The target is the transferrin-binding protein-like solute binding protein from Paracoccus.

Target sequence: MGLLEDWENAPYTTVSQMPQTGTATYRGVAMYGEGEVLSSAEMQANFANDSISGRLHNFQAQNGTPISGEVAIRNGVITGAEYSATLAGQLSAAGERASVSGTAYGDFSGRQAEIVDGSISAQVETSYGTEYVSGEMILKR

Starting nanobody, numbered sequentially: QVQLVESGGGLVQAEGSLRLSCLVSGDIFSSAALGWYRQAPGKQREFVARIFRYGGIQYADSVRGRFTISKDNSKKTLYLQMGSLQPEDTAVYYCRLKAPGNYWGQGTQVTVSS

Here is the predicted structure of the unmutated complex.
Amino acid sequence: MGLLEDWENAPYTTVSQMPQTGTATYRGVAMYGEGEVLSSAEMQANFANDSISGRLHNFQAQNGTPISGEVAIRNGVITGAEYSATLAGQLSAAGERASVSGTAYGDFSGRQAEIVDGSISAQVETSYGTEYVSGEMILKR
Amino acid sequence: QVQLVESGGGLVQAEGSLRLSCLVSGDIFSSAALGWYRQAPGKQREFVARIFRYGGIQYADSVRGRFTISKDNSKKTLYLQMGSLQPEDTAVYYCRLKAPGNYWGQGTQVTVSS
């Protein structure tokens, strides 16, 4: 059973089901574009103060171009059973540095918020201009 | 109450096309993640395609480039346009809606003759 199947089978967490205390670490994967780039994803939630943060790392291009660097998931706020966060970081690929900024929005799934997902909207800025990138991530604790 | 009703299956020759529809009753269609799965005889149900809640789309590798998932929020209908069909695509196709609760349709048979 893969992570995506687990996410599909878990109902969205209701507001009354959301943990009210404690913390959780979620680990998973993100897919960008139509799968041209993948990454690892990690998020930490604190349910006592409704914060969430993390990072996108270990970027891998399907065309084999090496990618280095990380993108932080910052200033995340849990509202009900949803969250929003900002993205910021720097990547390097093919000798070109890129500044990354953006947002993530997502939901919790499972009766104890076992799974968190996210939709990523990002701007990637290089010396050649700005590229807009979308992604989807799924993480599990 | 949420109900999912698939339609559009049938018998088609190899290299042919079909369009599957899934009509969803209820107000949760536009705020749900939606997907198609299939199950061939004697095999486990497998993922085909999905639309994430915020619009992102994913396909299984075996159908990428041949199948297109889409939706029409006003008609509360999820679609799967299947092209370049092969005998290996023969299966019962199920639509799925992820919301508070898990919802599956009854399935529609697709048979691809060689």

All structures and binding changes here come from computation, and none is confirmed by measurement.

## Design 1

Q: Is proline in place of the binder's Arg53 deleterious to binding?

A: Yes, it is predicted to be. In CDR2, Arg53 forms salt bridges with the target's Glu82 and Asp107. Proline cannot make them and also constrains the backbone. The variant has no reliable modelled pose, and the starting nanobody remains the parent sequence.

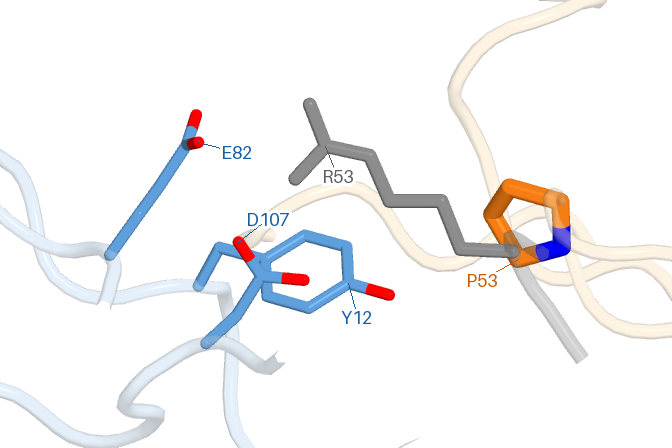
Proline (orange) in place of Arg53 (gray), overlaid on the parent pose near target Tyr12, Glu82 and Asp107 (blue). The close-ups each come from a single predicted structure, whose polar contacts are dashed; the text follows the consensus of the predictions, so the two can differ.

## Design 2

Q: Are aspartate in place of Phe52 and serine in place of Tyr54 expected to enhance or reduce affinity?

A: They are expected to reduce it. In CDR2, Phe52 rests against target Trp7 and Glu136, and Tyr54 against Tyr105 and Ser119. Losing both rings probably costs packing, and aspartate may repel Glu136. With no dependable pose, the cause stays uncertain. Neither is kept.

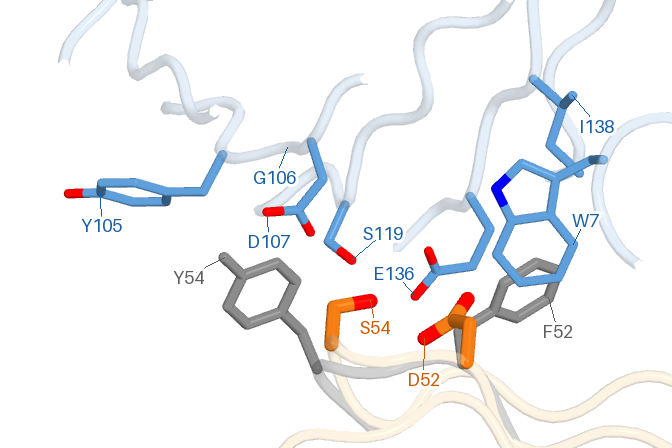
Aspartate 52 and serine 54, overlaid on the parent pose near target Trp7, Tyr105, Ser119 and Glu136.

## Design 3

Q: Does leucine in place of Arg53 favour binding or disfavour it?

A: The prediction disfavours it, so arginine stays. Again no convincing pose emerges. Leucine lacks proline's backbone restriction, which suggests that the shared problem is losing the positive charge beside target Glu82 and Asp107.

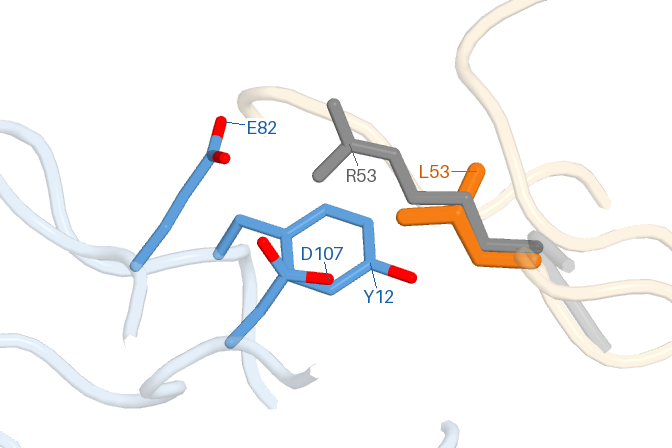
Leucine in place of Arg53, overlaid on the parent pose near target Tyr12, Glu82 and Asp107.

## Design 4

Q: How does arginine in place of Lys98 fare against the parent sequence?

A: It is predicted to fare worse and is dropped. In CDR3, Lys98 hydrogen-bonds to target Ser109 and the backbone of Trp7 and Ala10, while lying against Trp7 and Tyr12. Arginine preserves the charge but yields no trustworthy pose, perhaps because its broad tip fits poorly where lysine's compact amine sits.

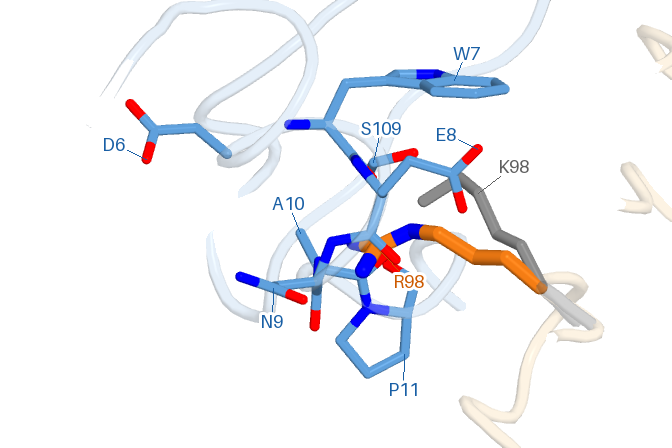
Arginine in place of Lys98, overlaid on the parent pose near target Trp7, Ala10 and Ser109.

## Design 5

Q: What happens to affinity with serine in place of Ala32?

A: Predicted affinity rises. This CDR1 alanine has no stable contact, and serine only grazes target Tyr12. However, the neighbouring Ala33 gains a backbone hydrogen bond to Tyr12, binder Pro100 meets target Thr14, and binder Arg50 shifts its packing from Glu8 to Trp7. The benefit may therefore be indirect. Ser32 joins the parent sequence.

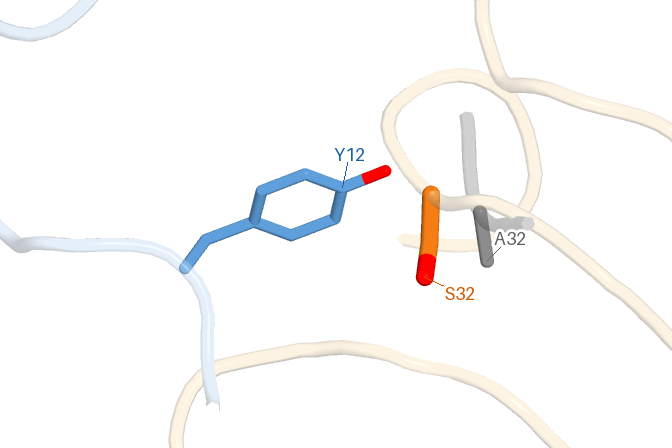
Serine in place of Ala32, with target Tyr12.

## Design 6

Q: Is leucine in place of Asn102 deleterious to binding?

A: No, it is predicted to be highly advantageous. In the current parent, this CDR3 asparagine only brushes target Glu8 and Asn9. Leucine lies across Asn9, Ala10 and Pro11, plausibly burying nonpolar surface. Binder Arg64 also gains a salt bridge to target Glu34, and the backbone bond to target Tyr12 passes from Ala33 to Ala99. Leu102 is carried forward.

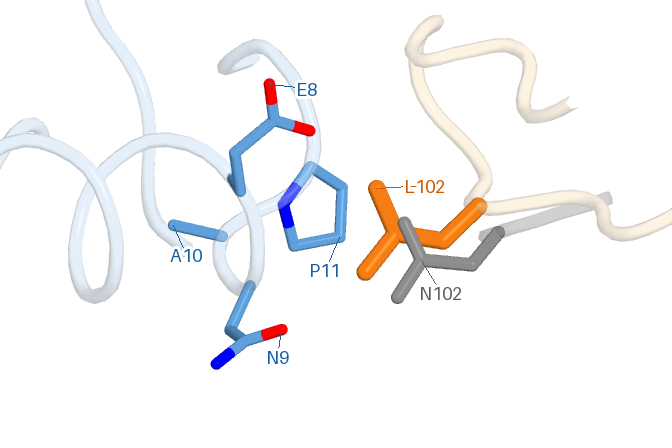
Leucine in place of Asn102, with target Glu8, Asn9, Ala10 and Pro11.

## Design 7

Q: Is glycine in place of Ala99 expected to enhance or reduce affinity?

A: It is expected to enhance it. Both residues link the CDR3 backbone to that of target Tyr12. Binder Arg96 gains a hydrogen bond to target Asn9, while the binder's Tyr54 and Pro100 lose contact with Glu82 and Thr14, respectively. These exchanges do not clearly explain the gain, though removing the methyl may let the loop settle. Gly99 is adopted.

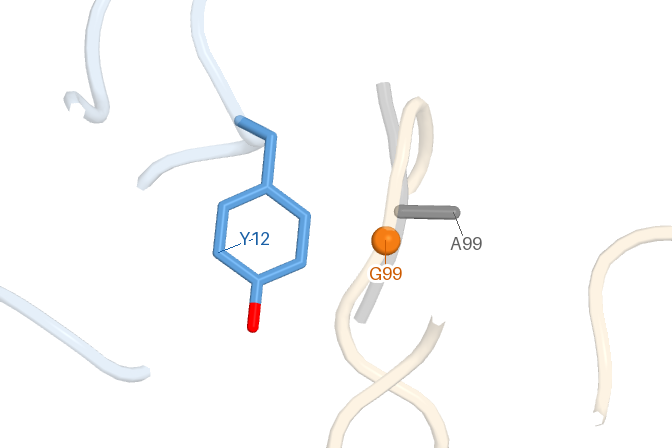
Glycine in place of Ala99, with target Tyr12.

## Design 8

Q: Do serine in place of Phe52 and aspartate in place of Gly99 favour or disfavour binding?

A: They strongly disfavour predicted binding and are discarded. Serine removes the ring that meets target Trp7 and Glu136, while aspartate adds bulk and charge at the backbone link to Tyr12. No reliable pose results, and either mutation could be responsible.

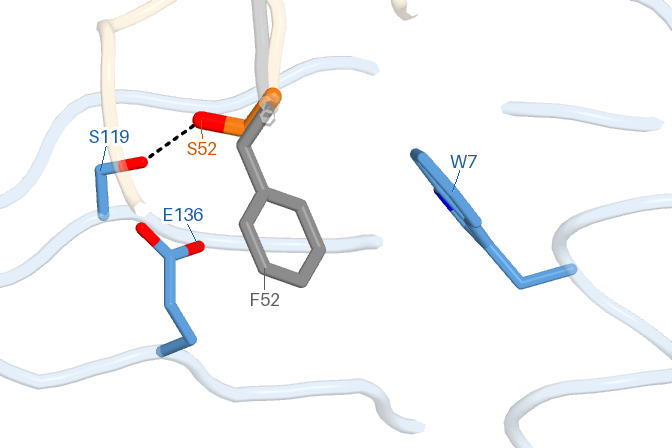
Serine in place of Phe52, with target Trp7, Ser119 and Glu136.

## Design 9

Q: How does the variant with leucine in place of Arg53 and phenylalanine in place of Arg96 compare with the parent sequence?

A: It fares far worse in the prediction. Leu53 still touches target Tyr12 but gives up the salt bridges to Glu82 and Asp107. In CDR3, Arg96 pairs with target Glu8 and hydrogen-bonds to its backbone and to Asn9, whereas phenylalanine scarcely reaches Glu8. Nonpolar groups seem poor partners for these acidic sites, and both arginines stay.

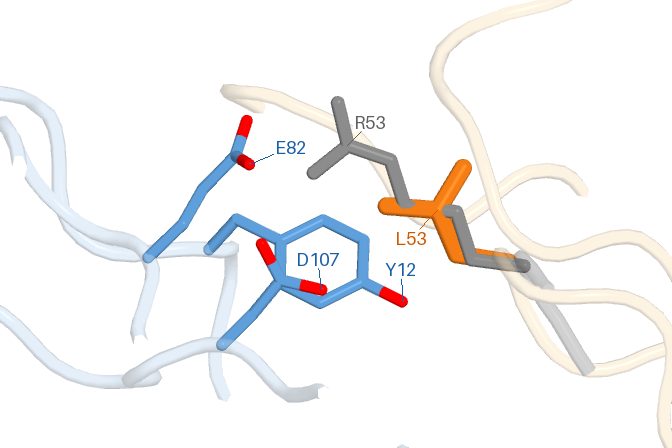
Leucine in place of Arg53, with target Tyr12, Glu82 and Asp107.

## Design 10

Q: What happens to affinity with glycine in place of Leu102?

A: Computed affinity falls sharply. Leucine's cover over target Asn9, Ala10 and Pro11 shrinks to a faint touch on Asn9. Despite new contacts elsewhere, the binder loses its backbone bond to Tyr12 and its salt bridge to Glu82. A nonpolar side chain here appears to steady the wider interface, so leucine remains.

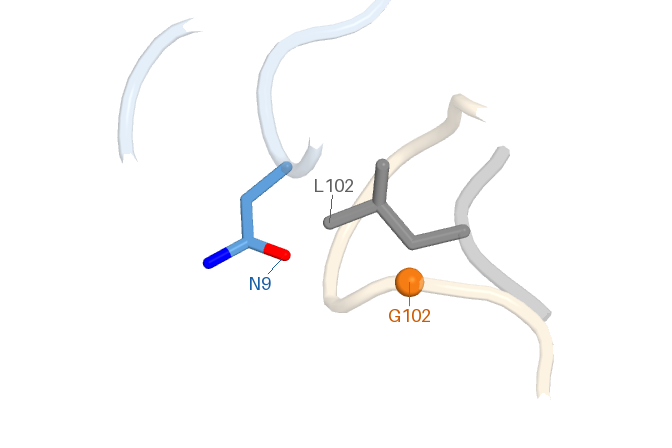
Glycine in place of Leu102 near target Asn9, with the parent overlaid on the new pose.

## Design 11

Q: Are leucine in place of Phe52 and isoleucine in place of Gln58 deleterious to binding?

A: Yes, severely so in the prediction. Leu52 keeps the contact with target Trp7 but loses Glu136. At position 58 in CDR2, glutamine rests on target Met31, while isoleucine finds no lasting partner. Both replacements may lack the necessary reach, although their effects cannot be separated. Neither is retained.

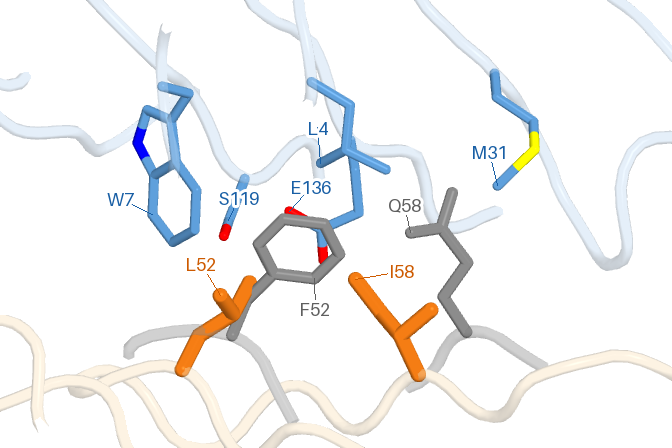
Leucine 52 and isoleucine 58, with target Trp7, Met31 and Glu136.

## Design 12

Q: Is lysine in place of Arg50 expected to enhance or reduce affinity?

A: It is expected to reduce it greatly. In CDR2, Arg50 lies against target Trp7 and forms a salt bridge with Glu8. Lysine touches Leu4 and Trp7 but loses Glu8. Charge alone seems insufficient without arginine's longer, forked side chain. The parent sequence is unchanged.

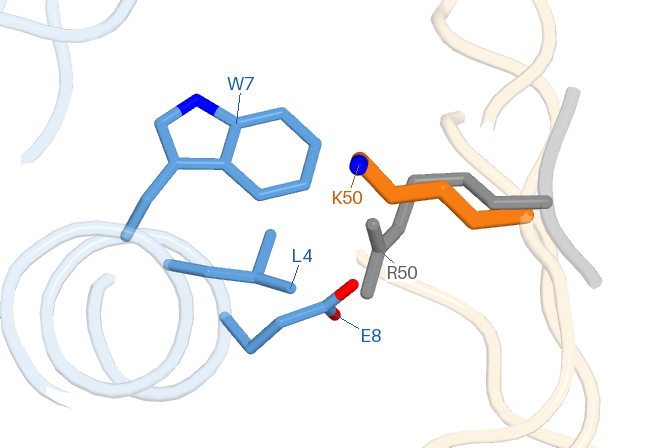
Lysine in place of Arg50, with target Leu4, Trp7 and Glu8.

## Design 13

Q: Does tryptophan in place of Lys98 favour binding or disfavour it?

A: It heavily disfavours modelled binding and is set aside. Tryptophan contacts target Trp7 and Glu8 and bonds to the Glu8 backbone, but lysine's hydrogen bonds to Trp7, Ala10 and Ser109 disappear. Together with the arginine result, this suggests a site suited to a slender chain ending in an amine.

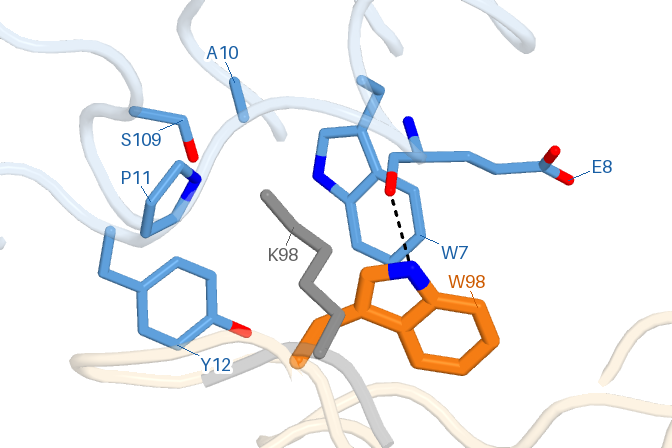
Tryptophan in place of Lys98, with target Trp7, Glu8, Ala10, Tyr12 and Ser109.

## Design 14

Q: How does the variant with isoleucine in place of Ser31 and valine in place of Leu102 compare with the parent sequence?

A: It is predicted to fare better. In CDR1, Ser31 only skims target Tyr12, whereas Ile31 makes a backbone hydrogen bond to it. Val102 loses target Ala10 but still covers Asn9 and Pro11. Binder Pro100 gains packing on Tyr12, while Arg53 and Tyr54 shed some contacts. A firmer hold on Tyr12 may explain the gain, but neither mutation can be credited alone. Both enter the parent sequence.

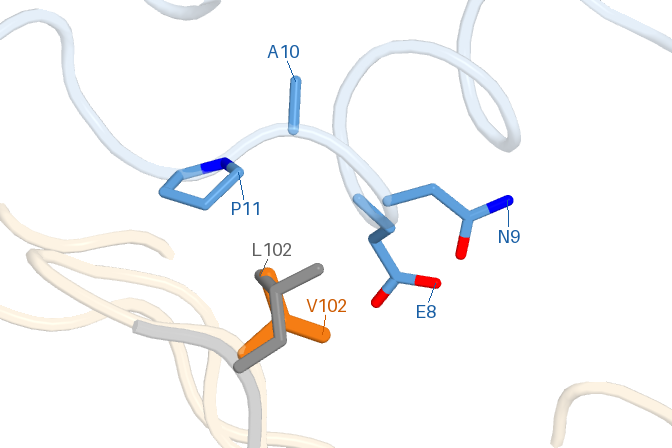
Valine in place of Leu102, with target Asn9, Ala10 and Pro11.

## Design 15

Q: What happens to affinity with asparagine in place of Arg53 and alanine in place of Arg96?

A: Predicted affinity drops steeply, and the pair is rejected. Asn53 hydrogen-bonds to target Tyr12 and Asp107 but forms no salt bridges, and Ala96 loses Glu8 and Asn9 altogether. Neutral hydrogen bonds apparently cannot make up for the two missing charges.

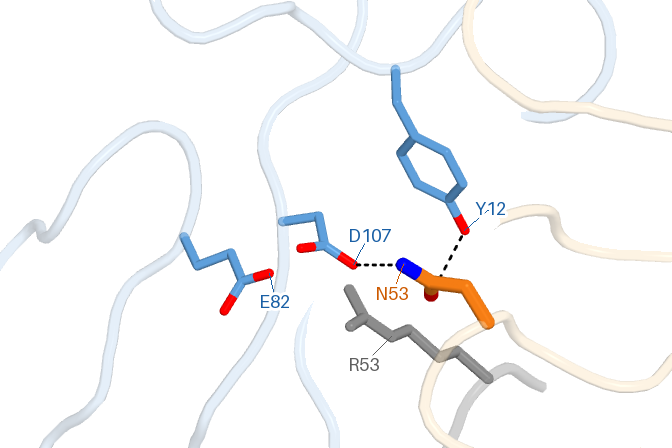
Asparagine in place of Arg53, with target Tyr12, Glu82 and Asp107.

## Design 16

Q: Is isoleucine in place of Gly99 deleterious to binding?

A: Yes, the predicted loss is large, and glycine stays. The variant has no dependable pose. Since glycine also outperforms alanine, the backbone link to target Tyr12 probably leaves little room for a branched side chain.

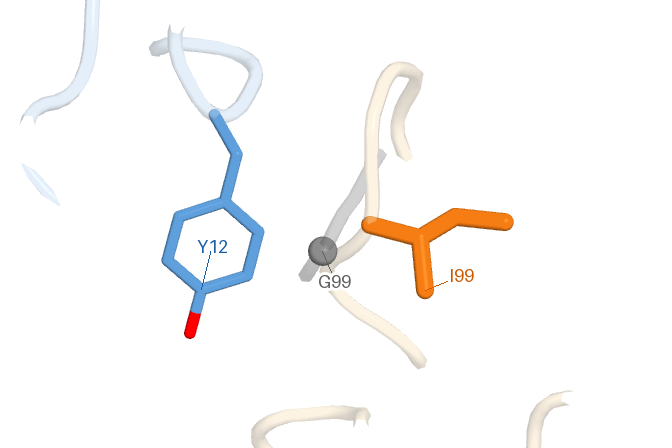
Isoleucine in place of Gly99, with target Tyr12.

## What the predictions favour

Design 14 is the best overall, carrying Ile31, Ser32, Gly99 and Val102. Its interface is modelled with confidence, and it is predicted to bind far better than the starting nanobody.

Final sequence: QVQLVESGGGLVQAEGSLRLSCLVSGDIFSISALGWYRQAPGKQREFVARIFRYGGIQYADSVRGRFTISKDNSKKTLYLQMGSLQPEDTAVYYCRLKGPGVYWGQGTQVTVSS

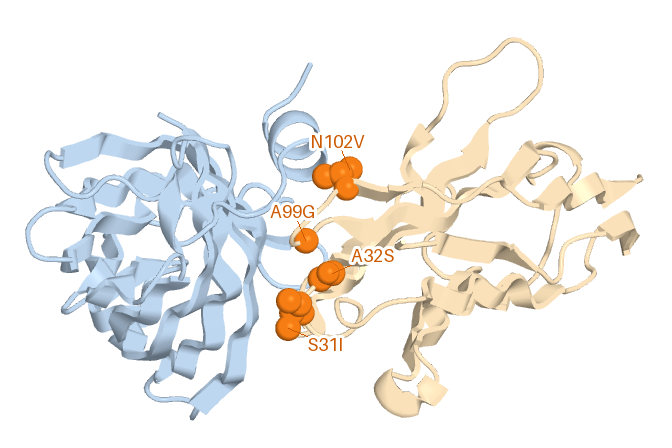
The final complex, with the target pale blue, the binder pale orange and the mutated side chains as orange spheres.

The predictions favour binder arginines facing the target's acidic residues: positions 50 and 96 for Glu8, and 53 for Glu82 and Asp107. Position 98 prefers lysine, which bonds to target Ser109 and the backbone of Trp7 and Ala10. The binder's Phe52, Tyr54 and Gln58 supply packing and seem worth keeping, although they are only changed in paired mutations.

The modelled gains cluster around target residues 9 to 12. They favour leucine or valine at binder position 102, glycine at 99, serine at 32 and, at least alongside Val102, isoleucine at 31. The changes to avoid are neutralising the interface arginines, swapping arginine and lysine at 50 or 98, adding bulk at 98 or 99, and removing the side chain at 102.